Q: Which surface of the target does this nanobody cover?

The target, a PqqD family protein from Alphaproteobacteria: MAIQPTPLAATDTVKRAQFVIEADVDGEIVVLNPDTGACYGLDRIATEIWRELAEPGRVGDICSALLARYDVDRATCETQVRELLEHLRGEGVVELCAKDAR

The starting nanobody: QVQLQESGGGLVQPGGSLRLSCAASGDTISGYTGGWYRQSPGKQRELVATISSGGGTIHVYSVKGRFTISRENAKNAWYLQMNSLKPEDTGVYYCHAKKNFRVGSWGQGTQVTVSS

The predicted pose of the binder on its target:
């Protein structure tokens, strides 16, 4: 069993991987990793999270943006944001920014 | 491969209530996120609410306190309880189900009309 990567924390900054391709397919955004050929369909909430990454963003700030726009409790919001971002990181379409690189 | 069938739509007066049901077949819903969307004539299909496989819910702000999405895995169904209905809630309501990151499945829709 492979060691799981460290879970994303609210203070982590993430960004879209370079060269990721997007398409709108029947109202869902599909994200393509051109290096692997894998496609990932994003529902409306996941699409909103993805759009928050037009610029690099802190995980906690993405959660706050959703809490401001939707009727959702914080725990649910944090879980859905983290699970999506961790999945997309594992697929190479989202990257964790270095915390101390500045 | 899940198939979805909505029911429970109809004509109702403002202030009234409806309960929409989405019966799933072809797969169990336990691993799915369910959702309700609506579409008014000439507009794009809009999110109303979602419920994750773990039961966490998200509603759009315009239905806060009035609509409640729910799921009943034992009956293989999702529901939308719609209270305090307003004319602007009029539209075709679609059930949506998504497992993982595959493209989701849609029902055929059920008409909800709120009119005095």
């Amino acid at each position: 069993m492979a060691i799981q990567p460290t879970p994303l924390a609210a203070t982590d900054t993430v960004k879209r991987a370079q060269f990721v391709i997007e398409a709108d397919v029947d109202g869902e955004i599909v994200v393509l990793n051109p290096d692997t050929g894998a496609c990932y369909g994003l529902d409306r909430i996941a699409t909103e999270i993805w759009r928050e990454l037009a610029e690099p963003g802190r995980v906690g700030d993405i959660c706050s943006a959703l809490l401001a726009r939707y009727d959702v409790d914080r725990a649910t919001c944090e879980t859905q944001v983290r699970e999506l971002l961790e999945h997309l990181r594992g697929e190479g379409v989202v990257e964790l920014c270095a915390k101390d690189a500045r | 491969q899940v198939q979805l069938q909505e029911s429970g739509g109809g004509l109702v007066q403002p202030g009234g209530s409806l309960r929409l049901s989405c019966a799933a077949s072809g797969d169990t819903i336990s691993g799915y996120t369910g959702g309700w969307y609506r579409q008014s004539p000439g507009k794009q299909r809009e999110l109303v609410a979602t419920i994750s496989s773990g039961g966490g819910t998200i509603h759009v702000y315009s239905v806060k306190g009035r609509f409640t999405i729910s799921r009943e895995n034992a009956k293989n169904a999702w529901y939308l309880q719609m209270n305090s209905l307003k004319p602007e809630d009029t539209g075709v309501y679609y059930c949506h189900a998504k497992k993982n990151f595959r493209v989701g499945s849609w029902g055929q829709g059920t008409q909800v009309t709120v009119s005095s």

A: It covers a strand edge around target G41, neighbouring helices bearing I45 and H87, and a loop from Y70 to V72. Numbering runs sequentially along each chain, with no antibody scheme. All structures and shifts in binding here come from computation, not measurement.

Q: What comes of changing the binder's F to Y at position 101 and V to L at position 103?

A: Predicted affinity is higher, making this variant the incumbent, the design that further changes build on. In CDR3, Y101 keeps the backbone hydrogen bond to target G41 and still rests against L84 and H87. L103 grazes target V30 and G41, where valine had no steady contact. Either change could be responsible.

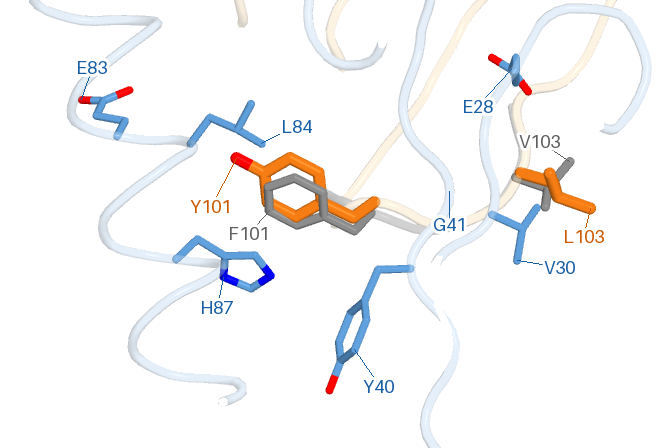
F to Y at position 101 and V to L at position 103 near V30, G41 and H87, with old side chains gray, new ones orange and target residues blue. Throughout, dashed lines are the polar contacts of just the one model drawn; the text follows the consensus of the predictions, so the two can differ.

Q: What about T to S at position 50, R to L at position 102 and G to Q at position 104?

A: Predicted binding is much weaker. Q104 gains a hydrogen bond to the target's G41 backbone, while binder K98 loses its own and forms a salt bridge with target D43. That may be a poor exchange, though S50 also gives up a faint contact with target I45.

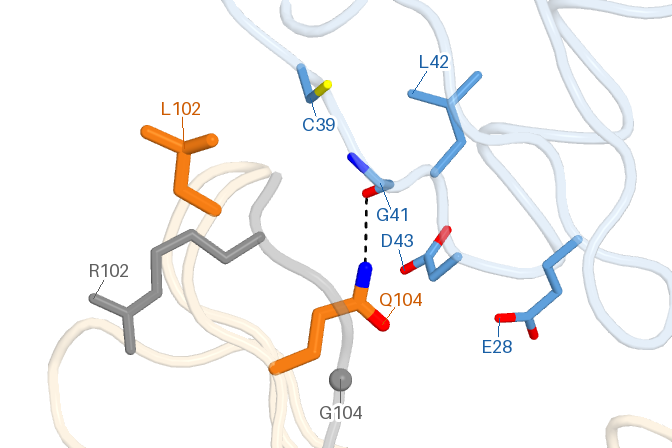
R to L at position 102 and G to Q at position 104, near target C39, G41 and D43.

Q: And I to D at position 58, Y to W at position 101 and L to Q at position 103?

A: These are predicted to be very damaging, and no reliable pose emerges. I58, in CDR2, lay against target I45, Y70 and V72, a largely nonpolar patch that probably suits a charged aspartate poorly.

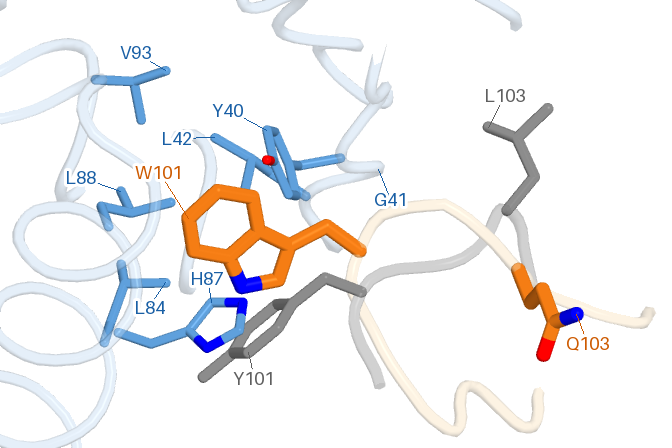
Y to W at position 101 and L to Q at position 103, overlaid on the earlier pose near target Y40, L84 and H87.

Q: Suppose CDR3 takes Y to R at position 101, R to H at position 102 and L to P at position 103?

A: Predicted affinity is far lower, and the binder's placement becomes uncertain. Losing the ring against target L84 and H87 could matter, as could proline constraining the loop.

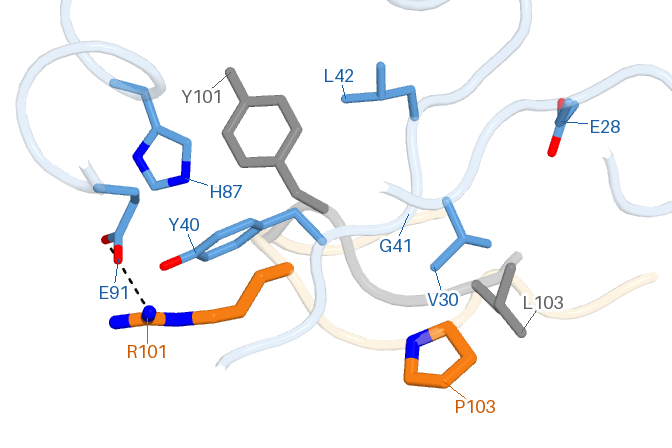
Y to R at position 101 and L to P at position 103, near target V30, Y40 and H87.

Q: How do H to D at position 59 and Y to L at position 101 fare?

A: The pair is predicted to diminish binding sharply. Both backbone hydrogen bonds survive, but D59 brings a negative charge close to target D71, suggesting repulsion. L101 meets target Y40, H87 and L88 while leaving L84, which may also cost something.

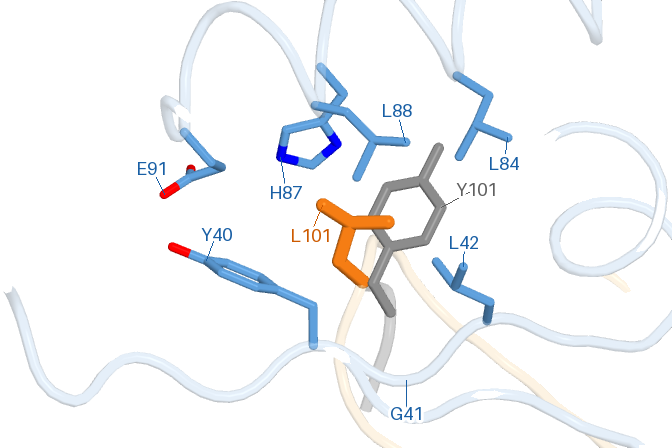
Y to L at position 101, beside target Y40, H87 and L88.

Q: What about I to W at position 58 and Y to W at position 101?

A: Predicted binding is stronger, and this variant becomes the incumbent. W58 keeps isoleucine's partners, extends to target L66 and C77, and hydrogen bonds to Q80. W101 adds contact with target Y40 and a hydrogen bond to H87. The larger rings plausibly cover both patches more fully, though their contributions cannot be separated.

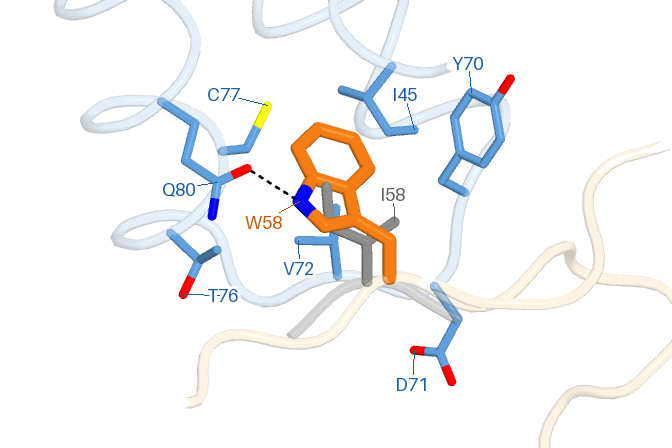
I to W at position 58, among target I45, Y70, V72 and Q80.

Q: And G to N at position 56, T to K at position 57 and R to K at position 102?

A: Predicted affinity is lower. N56 settles against target T76, and both lysines stay as peripheral as their predecessors. Binder Y61 loses its hydrogen bond to the target's Y70 backbone, a possible cause.

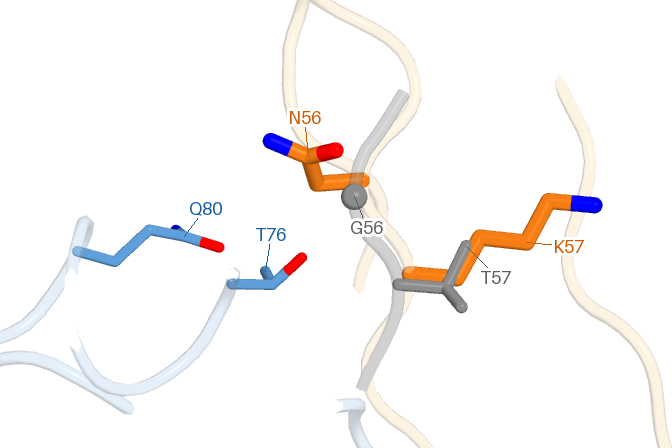
G to N at position 56 and T to K at position 57, near target T76 and Q80.

Q: What follows from S to T at position 52 and W to Y at position 101?

A: They are predicted to be tolerated, with binding about level, so the incumbent stays. T52 sits more firmly against target Q80. Y101 keeps tryptophan's packing partners without the hydrogen bond to H87, and binder L103 loses its packing against target V30. Small gains and losses may cancel.

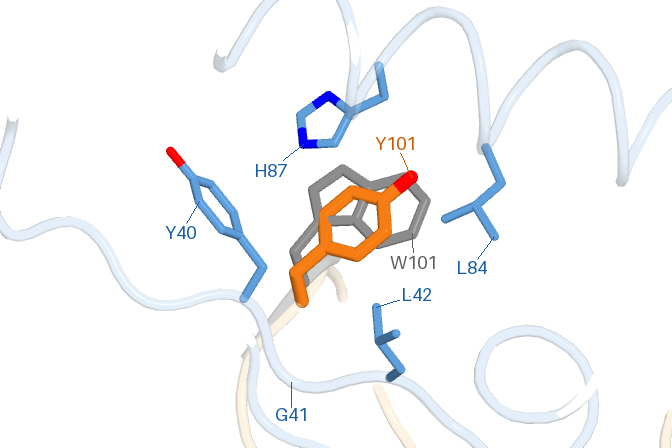
W to Y at position 101, beside target Y40, L84 and H87.

Q: How about G to Y at position 56 with W to F at position 101?

A: Here predicted binding is far weaker. Y56 leans on target T76, and F101 retains the packing, adding L42. The hydrogen bond to target H87 goes, as does binder Y61's bond to target Y70. Since tyrosine managed without the former, suspicion leans toward replacing G56.

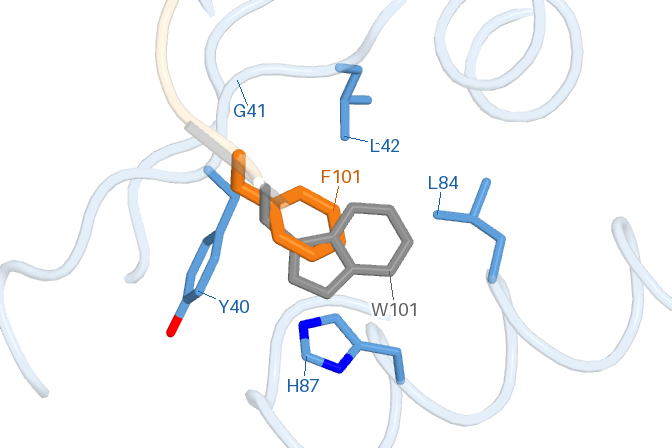
W to F at position 101, beside target Y40, L42, L84 and H87.

Q: And W to L at position 58 with K to P at position 98?

A: This is predicted to be severely damaging, leaving no trustworthy pose. Leucine probably cannot span tryptophan's patch, and proline removes the side chain that bonded to target G41 and may distort CDR3.

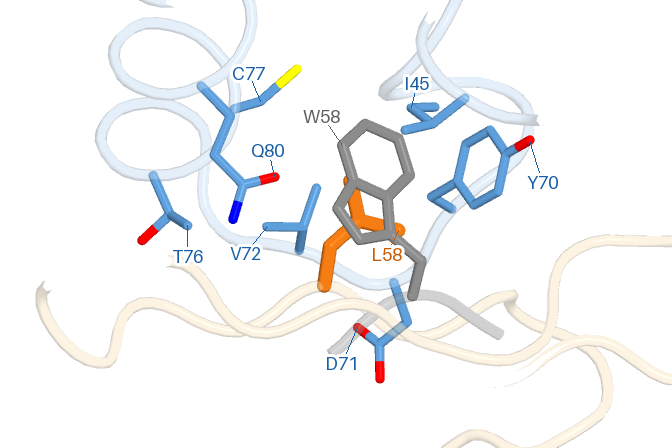
W to L at position 58, among target I45, Y70, V72 and Q80.

Q: What of T to W at position 50, W to F at position 58 and R to F at position 102?

A: Predicted affinity is much lower. W50 reaches target D43, I45 and Q80, but F58 loses target L66 and the hydrogen bond to Q80, while F102 remains marginal. The binder also shifts, so the new bulk may be displacing it.

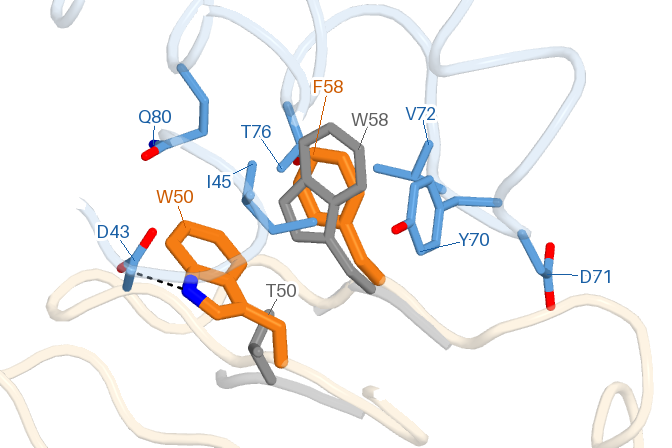
W to F at position 58 and T to W at position 50, near target D43, I45 and Q80.

Q: How do H to F at position 59, K to Q at position 98 and W to Y at position 101 fare?

A: Together they are predicted to boost binding, and all three enter the incumbent. Q98 hydrogen bonds to the target backbone at D43 as well as G41, which may suit an amide able to both donate and accept. F59 keeps the backbone bond to target D71, and Y101 keeps its packing but not the bond to H87. No single change can be credited.

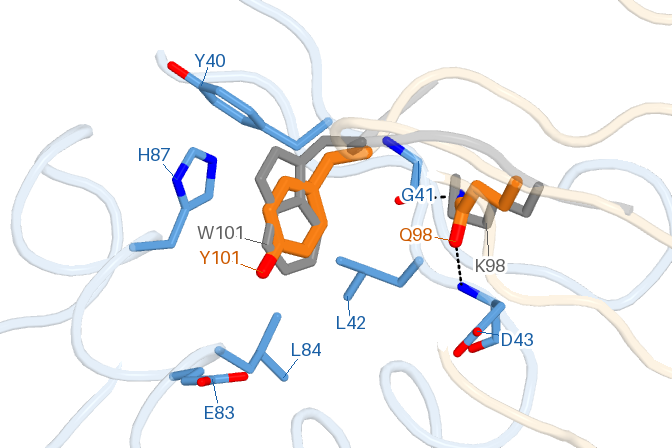
W to Y at position 101 and K to Q at position 98, near target G41, D43 and H87.

Q: What about S to G at position 52, G to I at position 56 and Y to N at position 101?

A: Predicted binding is much weaker. N101 only skims the target, losing the backbone bond to G41 and the packing against L84 and H87. Binder Y61 also trades its bonds to target L67 and Y70 for one to R69, so both ends of the interface appear disturbed.

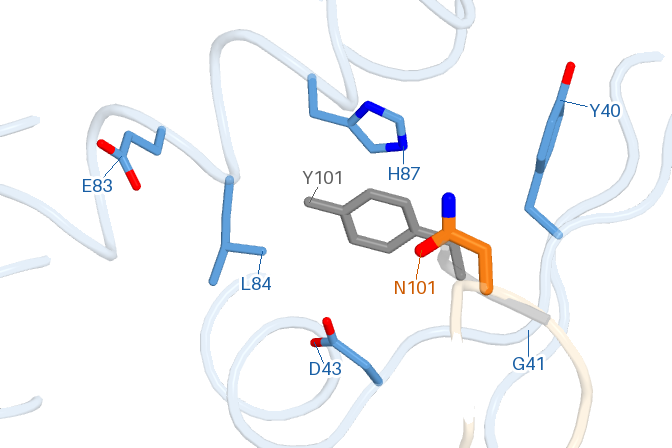
Y to N at position 101, near target Y40, G41 and D43.

Q: And F to L at position 59, Y to T at position 101 and L to I at position 103?

A: They are predicted to diminish binding greatly. With no dependable pose, contacts cannot explain it, though threonine seems too short to replace a ring lying against target Y40, L84 and H87.

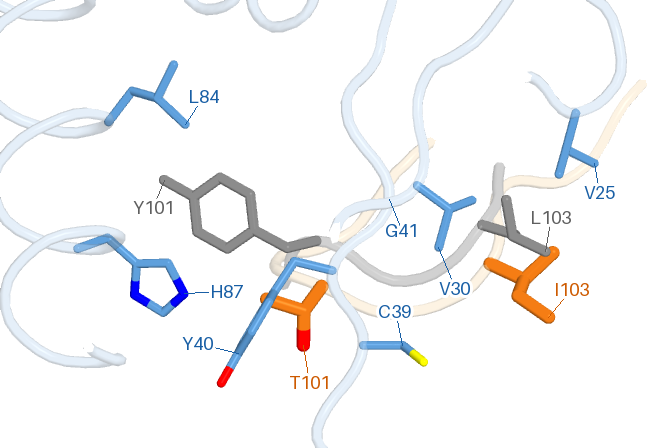
Y to T at position 101 and L to I at position 103, overlaid on the earlier pose near target V30, Y40 and H87.

Q: What happens with G to K at position 56 and Y to H at position 101?

A: Predicted affinity is far lower, and the complex has no convincing arrangement. Histidine offers a smaller, more polar ring, and lysine replaces a flexible glycine near target T76. Either might be at fault.

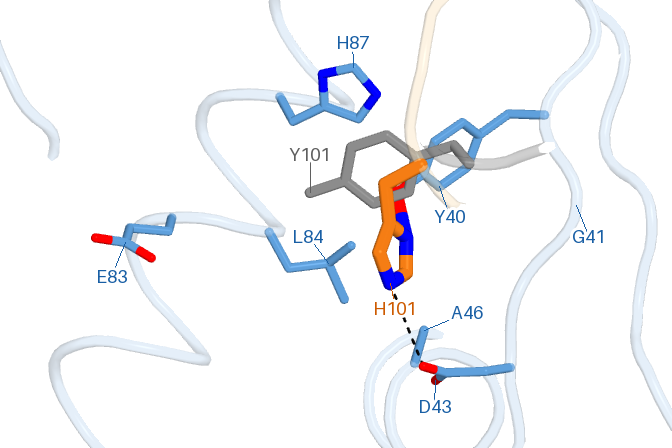
Y to H at position 101, near target Y40, L84 and H87.

Q: How about T to S at position 33, Q to L at position 98 and Y to G at position 101?

A: This variant is predicted to be highly damaging, with its pose unresolved. T33, in CDR1, only brushed target D43, so likelier causes are leucine's inability to make glutamine's hydrogen bonds and the missing ring at 101.

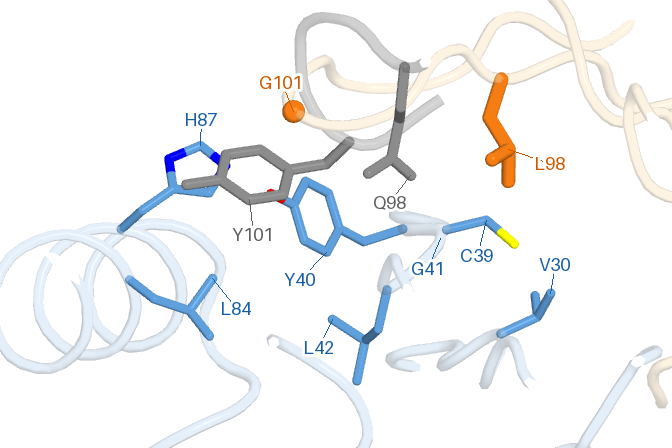
Y to G at position 101 and Q to L at position 98, near target Y40, G41 and H87.

Q: Which design comes out best overall?

A: The incumbent carrying W58, F59, Q98, Y101 and L103, whose interface is confidently modelled and whose predicted binding is far stronger than at the start.

Its sequence: QVQLQESGGGLVQPGGSLRLSCAASGDTISGYTGGWYRQSPGKQRELVATISSGGGTWFVYSVKGRFTISRENAKNAWYLQMNSLKPEDTGVYYCHAQKNYRLGSWGQGTQVTVSS

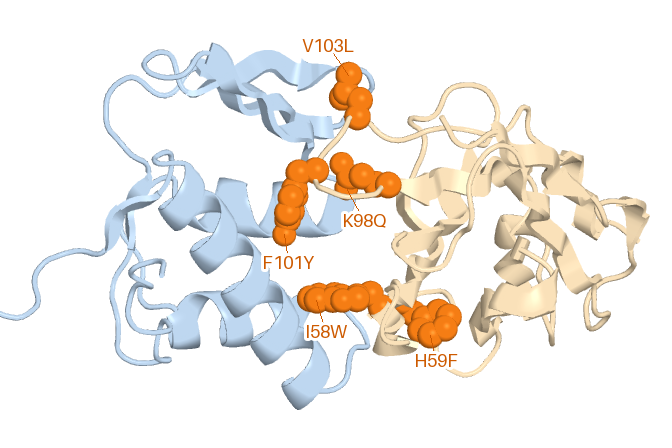
The whole final complex, with the target pale blue, the binder pale orange and side chains that differ from the start as orange spheres.

Q: So what does this target want from a binder?

A: The predictions favor two aromatic anchors: tryptophan at binder position 58, spanning the patch around target I45, Y70, V72 and Q80, and tyrosine or tryptophan at 101, against target Y40, L84 and H87. They also favor hydrogen bonds to the target's backbone, from a polar side chain such as glutamine at 98, from framework Y61, and from the main chain at 59 and 101. Binder Y37 and L47 cover target R44, and L103 supplies a nonpolar contact with target V30.

Because changes always come in groups, the cautions are inferences. The predictions disfavor acidic residues at 58 or 59, small or nonaromatic residues at 101, proline at 98 or 103, bulk at 50, and replacing the glycine at 56.